# Side-chain changes in a minibinder against PolC

The target was the bacterial PolC-type DNA polymerase III.

Target sequence: MKTESFTEGFRFFRYFCPMKNFAAIDFETANRERTSVCSVGLVVVRDGAVVDTAYRLIHPRPDYYSRFCTLVHGMTAADTADAPDFPDVWAGIAPLIADLPLVAHNSPFDEGCLRACFRLFGMPWPDYRFYCTCRASRRVFGKQLPNHRLQTVSEACGFRLDNHHHALADAEACAHIALKIL

Starting binder sequence: NEEYRREVREILEEHRLMLAQNAKDAAEDFARHPNFREEPEATYQEDTEEIREQFAIMLQQAKEKNERRQQ

Computed backbone of the complex, before any changes:
Amino acid sequence: MKTESFTEGFRFFRYFCPMKNFAAIDFETANRERTSVCSVGLVVVRDGAVVDTAYRLIHPRPDYYSRFCTLVHGMTAADTADAPDFPDVWAGIAPLIADLPLVAHNSPFDEGCLRACFRLFGMPWPDYRFYCTCRASRRVFGKQLPNHRLQTVSEACGFRLDNHHHALADAEACAHIALKIL
Amino acid sequence: NEEYRREVREILEEHRLMLAQNAKDAAEDFARHPNFREEPEATYQEDTEEIREQFAIMLQQAKEKNERRQQ
């Protein structure tokens, strides 16, 4: 809780001032390349409430799964063999985002993935605004947490993340964190 | 055994490539967000540690697979 408020209309910097309108997003990747997104999860929050969710498989580019990524999220090439390419998937996701800011845990990663995919497919960048729950966690919790990984921060915010490394589950945790501390 | 040794070499090479890619990506992220070095650097360190943890799991799984063949 911040205490920088004064007669300029703020006695405290608001006790609970969450971003109430945003889309939380999480990508999983098939390999080490940021273009290799293989799933996306989206949680749309309006007026502090979840109003929509989406989970889509994406055909990764390049089309291979590393041992590392499969260990992390359990997906293999069979799961995405018939999935659409990124532009077709994004055509369905973009309207759900509309003009909302995007929120991700470690947003440079998700922004990096999105930018890499837009560049790969020659798509004009729509100037999405990204906010990072990991950065917010460092500001709010600091050294009270042993790290600021999604699972750790989710637990600190009282959200049970049971299916970590599933894009929708991770986006849900991210949305809950954002509602508490962003 | 040759299968086990090959698997270990492949895991270690993937580890090297993943760390190199993570460093490259972090440099691009830092360039995009020049005013907030503390947060990207701490996140890069946490990501690096997580990568090492996952590769340790992969190596352990390979070891256990090889030990099952001894039965």
């Amino acid at each position: 809780m911040k205490t920088e408020s004064f007669t300029e209309g703020f006695r405290f910097f608001r006790y609970f001032c969450p971003m109430k309108n945003f889309a939380a997003i999480d990508f999983e990747t098939a390999n080490r390349e940021r273009t290799s997104v293989c799933s996306v999860g989206l949680v749309v929050v309006r007026d502090g409430a979840v109003v929509d969710t989406a989970y889509r498989l994406i055909h990764p580019r390049p089309d291979y799964y590393s041992r590392f990524c499969t260990l992390v999220h359990g997906m293999t090439a069979a799961d995405t063999a018939d999935a659409p390419d990124f532009p077709d998937v994004w055509a369905g996701i973009a309207p759900l985002i509309a003009d909302l800011p995007l929120v991700a845990h470690n947003s440079p990663f998700d922004e990096g993935c999105l930018r890499a995919c837009f560049r790969l497919f020659g798509m004009p960048w729509p100037d999405y605004r990204f906010y990072c729950t990991c950065r917010a966690s460092r500001r709010v919790f600091g050294k009270q947490l042993p790290n600021h990984r999604l699972q750790t921060v989710s637990e600190a915010c009282g959200f049970r993340l049971d299916n970590h490394h599933h894009a929708l589950a991770d986006a849900e945790a991210c949305a809950h964190i954002a509602l508490k501390i962003l | 055994n040759e299968e086990y040794r090959r698997e270990v070499r492949e895991i270690l090479e993937e580890h090297r490539l993943m760390l190199a890619q993570n460093a490259k990506d972090a440099a691009e992220d830092f360039a995009r967000h020049p005013n907030f070095r503390e947060e990207p650097e701490a996140t890069y360190q946490e990501d690096t540690e997580e990568i090492r943890e996952q590769f340790a799991i992969m190596l352990q799984q390979a070891k256990e697979k090889n030990e099952r063949r001894q039965q």

None of these binders was made or tested in a lab, so all structures and outcomes are computed predictions.

## Around the target's Phe68 and Arg149

Met18Phe, in the binder's first helix, left predicted binding about the same. The methionine had rested against the target's Phe68, and the larger ring also reached target residues Asn31, Arg32, Ser66 and Cys69. Touching more of the target brought no clear benefit, and Met18 stayed.

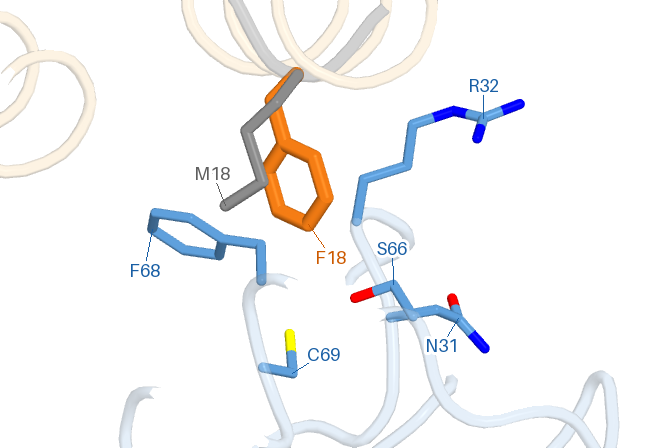
Met18Phe, with the old side chain in gray, the new one in orange and the target's Asn31, Arg32, Ser66, Phe68 and Cys69 in blue. Throughout, dashed lines are the polar contacts of just the one model drawn; the text follows the consensus of the predictions, so the two can differ.

Glu50Asn, in the second helix, ranked lower than the starting design. The glutamate had lain against the target's Arg149, whereas asparagine only grazed that residue and Phe68. A shorter, neutral side chain probably offered the arginine too little in either reach or charge.

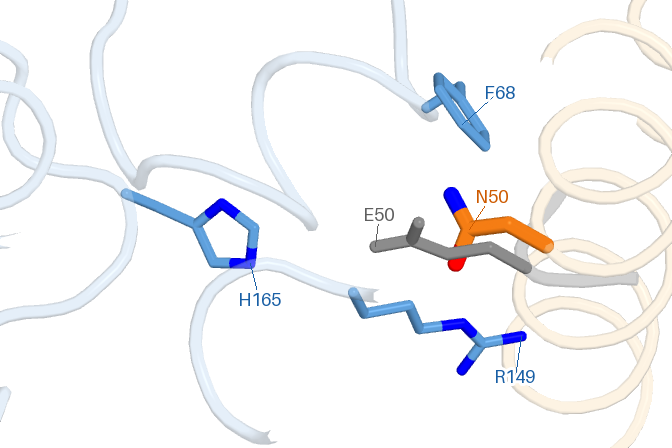
Glu50Asn beside the target's Phe68, Arg149 and His165.

Met58Val, farther along the second helix, ranked level with the starting design and was not kept. Methionine had touched the target's Arg67, Phe68 and Leu71, and the smaller valine lost Leu71. The binder's Ile11 and Gln54 gained packing while its Glu14 and Glu46 lost hydrogen bonds to the target backbone, so the effects may have cancelled.

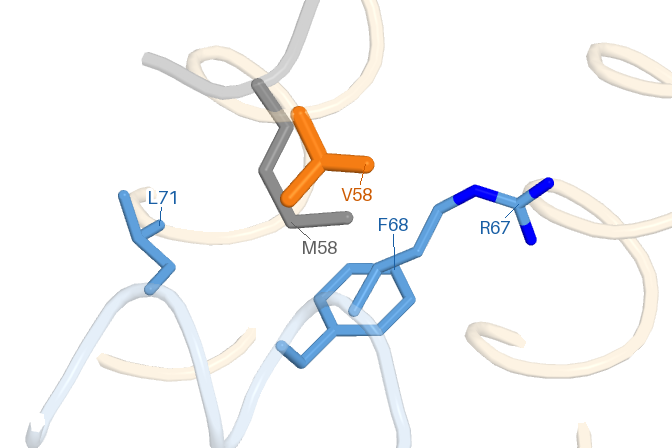
Met58Val with the target's Arg67, Phe68 and Leu71.

Met58Leu gave a better predicted binder and became the best design so far, the base for the variants that followed. Leucine kept methionine's contacts with the target's Arg67, Phe68 and Leu71. The binder's Ile11 and Gln54 settled against target Arg67 and Leu71 respectively, and its Glu39 gained a salt bridge to target Arg139. Leucine is longer than valine and less flexible than methionine, which may have let it fill this patch without disturbing hydrogen bonds elsewhere.

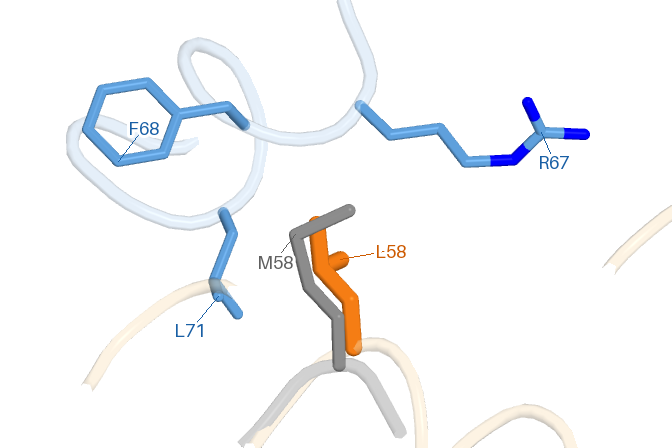
Met58Leu with the target's Arg67, Phe68 and Leu71.

Phe55Leu, also in the second helix, ranked far below the best design so far. The phenylalanine had sat against the target's Phe68, but the leucine variant could not be placed reliably on the target. The aromatic ring may have supported the interface, the binder's own fold or both.

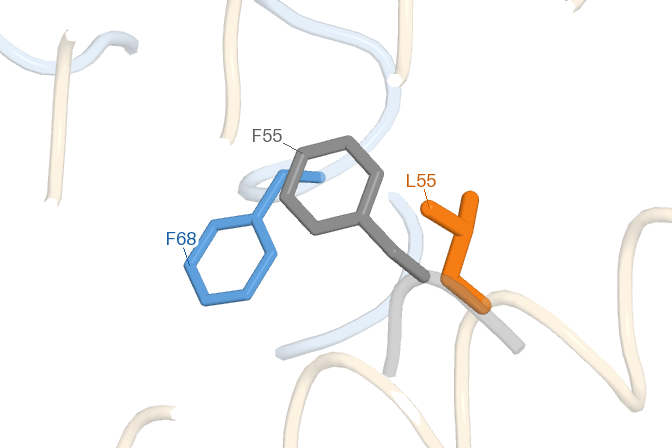
Phe55Leu, laid onto the earlier design's pose, beside the target's Phe68.

## The first helix and the arginines facing it

Gln21Met reduced predicted binding. Both side chains leaned on the target's Arg32, but with methionine the binder's Asp25 lost its packing against target Arg34, and its Asp29 lost a salt bridge to the same arginine. Glutamine's polar amide may suit this charged neighborhood better than a hydrophobic chain.

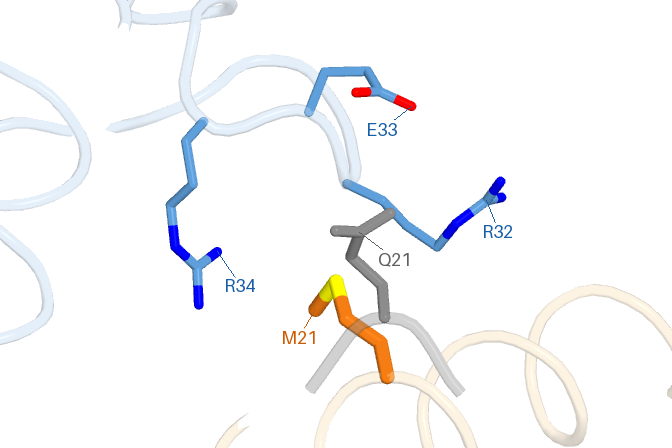
Gln21Met near the target's Arg32, Glu33 and Arg34.

Glu7His made a far poorer predicted binder. Glutamate had only brushed the target's Arg67, while histidine pressed against it, and the binder's Ile11 lost its own contact there. Removing a negative charge near the arginine may have contributed, although the contacts do not readily explain so large a drop.

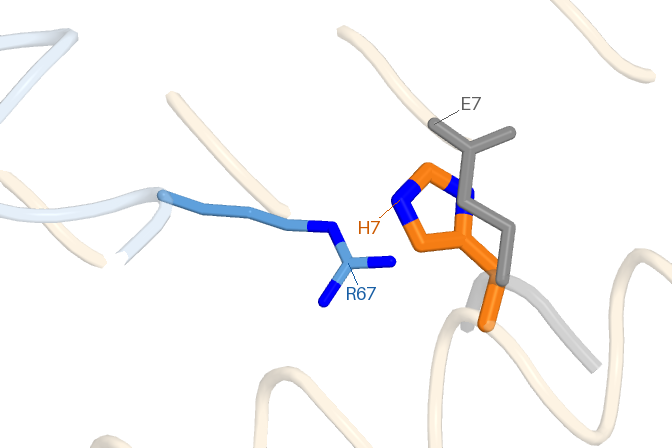
Glu7His beside the target's Arg67.

With Asp29Glu, predicted binding was essentially unchanged, and Asp29 stayed. Aspartate had formed a salt bridge with the target's Arg34 and touched its Pro108. The longer glutamate kept only the proline contact, which suggests that this particular bridge was dispensable while the side chain remained acidic.

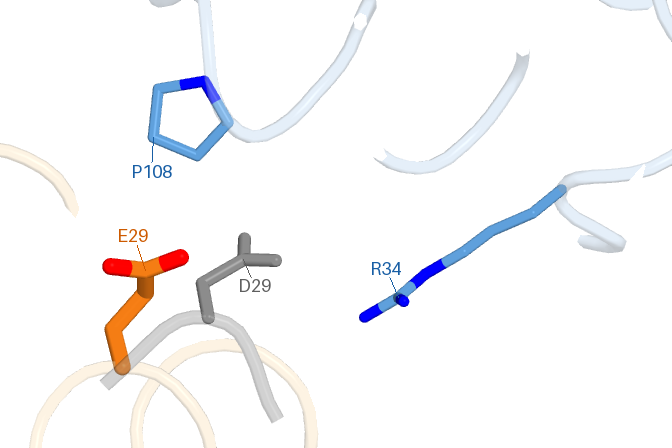
Asp29Glu with the target's Arg34 and Pro108.

Asp29Met ranked worse than the best design so far. Like glutamate, methionine stayed against the target's Pro108 and gave up the bridge to Arg34, and the losses elsewhere were the same too. The likeliest difference was charge, since an acid can attract nearby arginines without pairing with them directly.

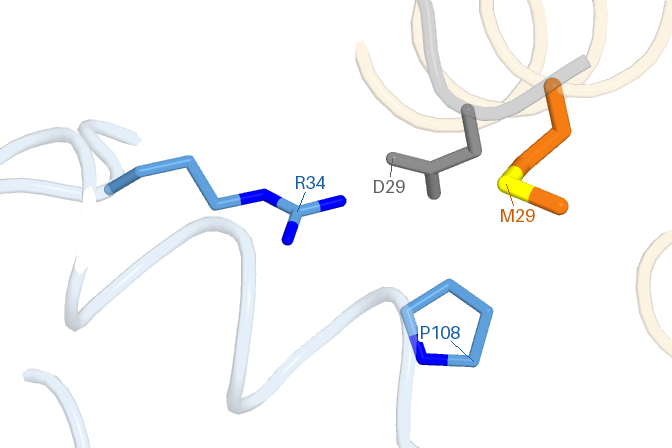
Asp29Met with the target's Arg34 and Pro108.

Asp25Asn made no real difference to the ranking and was not carried forward. Asparagine still lay against the target's Arg34 but could not form aspartate's salt bridge. A new hydrogen bond from the binder's His33 to the target's Glu111 may have offset that loss.

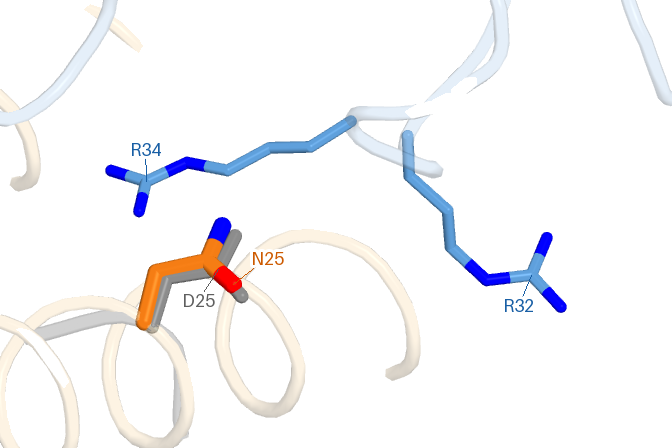
Asp25Asn near the target's Arg32 and Arg34.

Arg32Gln, at the end of the binder's first helix, ranked lower. The binder's arginine had rested against the target's Arg115 despite their shared positive charge. Glutamine removed that repulsion but found no lasting partner, and the salt bridges from binder Asp29 and Glu39 to target Arg34 and Arg139 disappeared. The long side chain's packing apparently outweighed the cost of its charge.

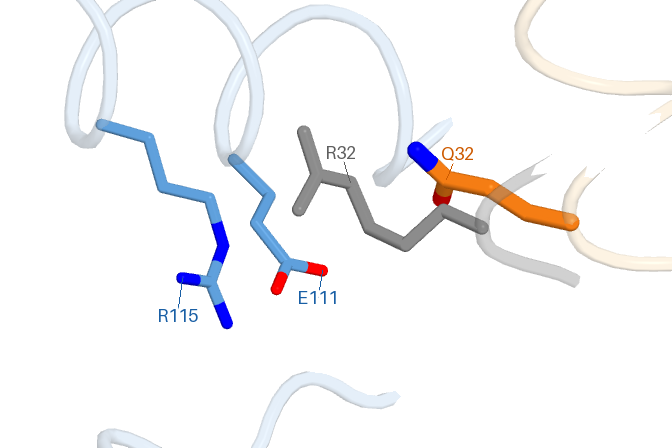
The binder's Arg32Gln near the target's Glu111 and Arg115.

Predicted binding fell sharply with Glu10Trp. The glutamate had formed a salt bridge with the target's Arg67. Tryptophan lay against that arginine instead, and the binder's Ile11 lost touch with it. An aromatic ring can pair well with arginine, but here it seemed a poor substitute for an opposite charge.

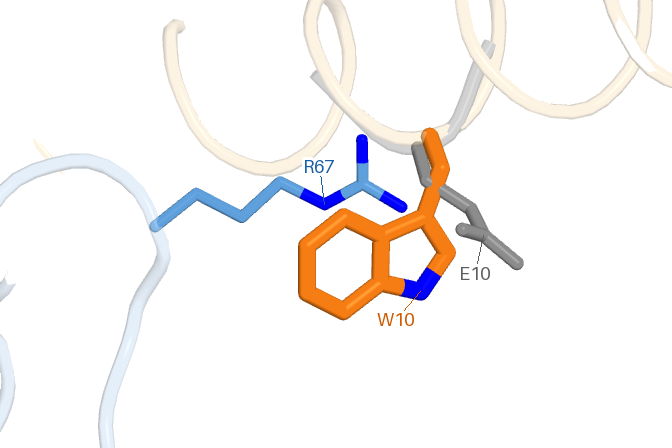
Glu10Trp beside the target's Arg67.

Asp29Ile was a poorer predicted binder than the best design so far. Isoleucine kept the contact with the target's Pro108 and lost the bridge to Arg34. Both hydrophobic replacements at this position had now ranked lower while glutamate had held level, strengthening the inference that negative charge mattered here.

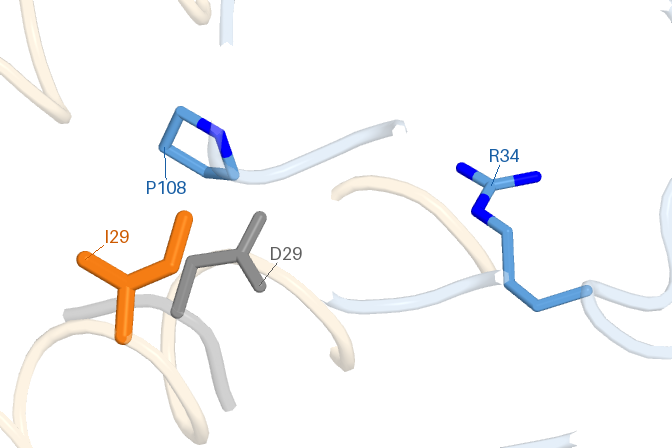
Asp29Ile with the target's Arg34 and Pro108.

## The start of the second helix

Pro40Asp ranked far higher and became the best design so far. Proline had made no consistent contact with the target, whereas aspartate formed a salt bridge with its Arg135. The binder's neighboring Glu39 gave up its own bridge to that arginine and gained a backbone hydrogen bond to target Arg138, while the binder's His33 bonded to target Glu111. The new charge pair is a plausible cause of the gain, although removing proline may also have let the backbone settle differently.

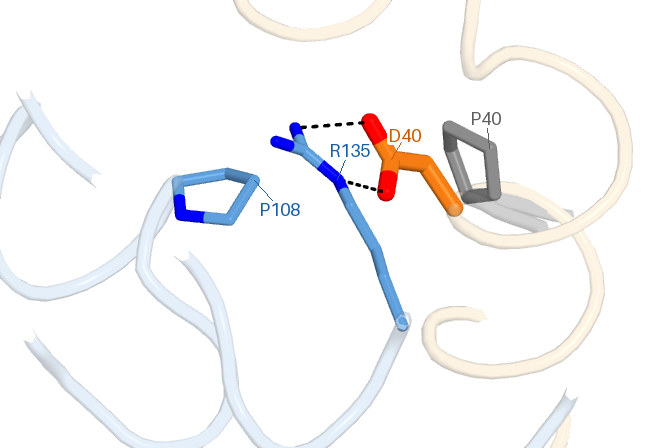
Pro40Asp with the target's Pro108 and Arg135.

Glu39Trp, made on that new design, ranked about the same and was not kept. Tryptophan preserved the packing against the target's Arg135 and Arg138 and also reached Arg139, while the binder's Ala42 lost contact with Arg138. The hydrogen bond to Arg138 survived, as it came from the binder's backbone. With Asp40 next door, position 39 did not appear to need a charge.

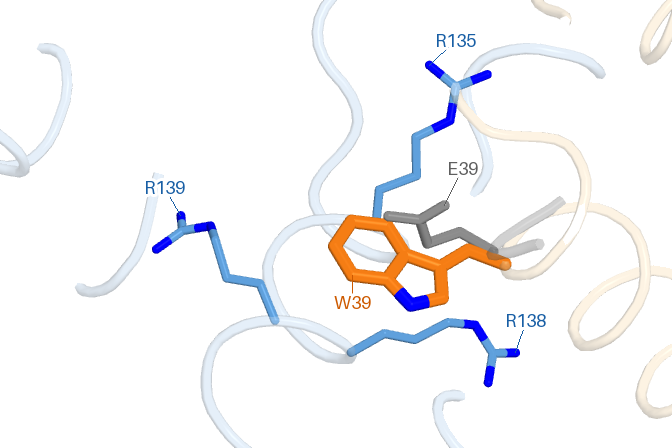
Glu39Trp with the target's Arg135, Arg138 and Arg139.

## The whole interface

The best design overall was Pro40Asp+Met58Leu, a far better predicted binder than the starting design, with a confidently modelled interface.

Final binder sequence: NEEYRREVREILEEHRLMLAQNAKDAAEDFARHPNFREEDEATYQEDTEEIREQFAILLQQAKEKNERRQQ

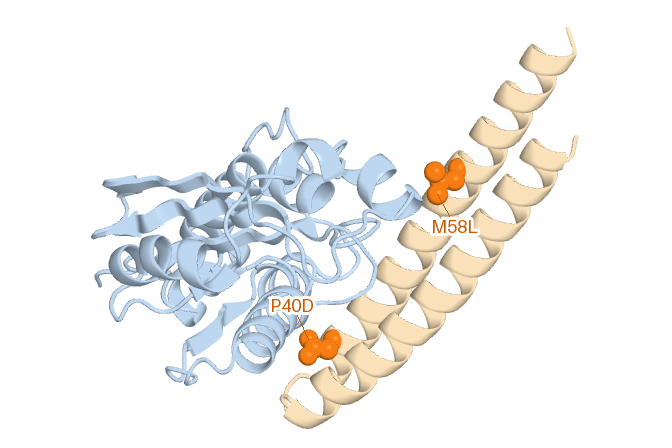
The final complex, with the target in pale blue, the binder in pale orange and the side chains changed by Pro40Asp+Met58Leu as orange spheres.

Against this arginine-rich surface, the predictions favored well-placed acids on the binder: Asp40 facing the target's Arg135, Glu10 and Glu7 near its Arg67, and aspartate or glutamate at position 29 near its Arg34. They also preferred Glu50 to a shorter, neutral residue beside target Arg149. Not every acid was needed, since position 25 accepted asparagine and position 39 accepted tryptophan once Asp40 was present.

Around the target's Phe68 and Leu71, the predictions favored hydrophobic side chains of the right shape, with phenylalanine at binder position 55, leucine at 58, and methionine or phenylalanine at 18. Along the binder's first helix, they favored keeping the polar Gln21 and the long Arg32.

The changes to avoid most were exchanging Phe55 for leucine and putting rings in place of Glu7 or Glu10. Hydrophobic replacements at binder positions 21 and 29 also reduced predicted binding, even though they still touched the target.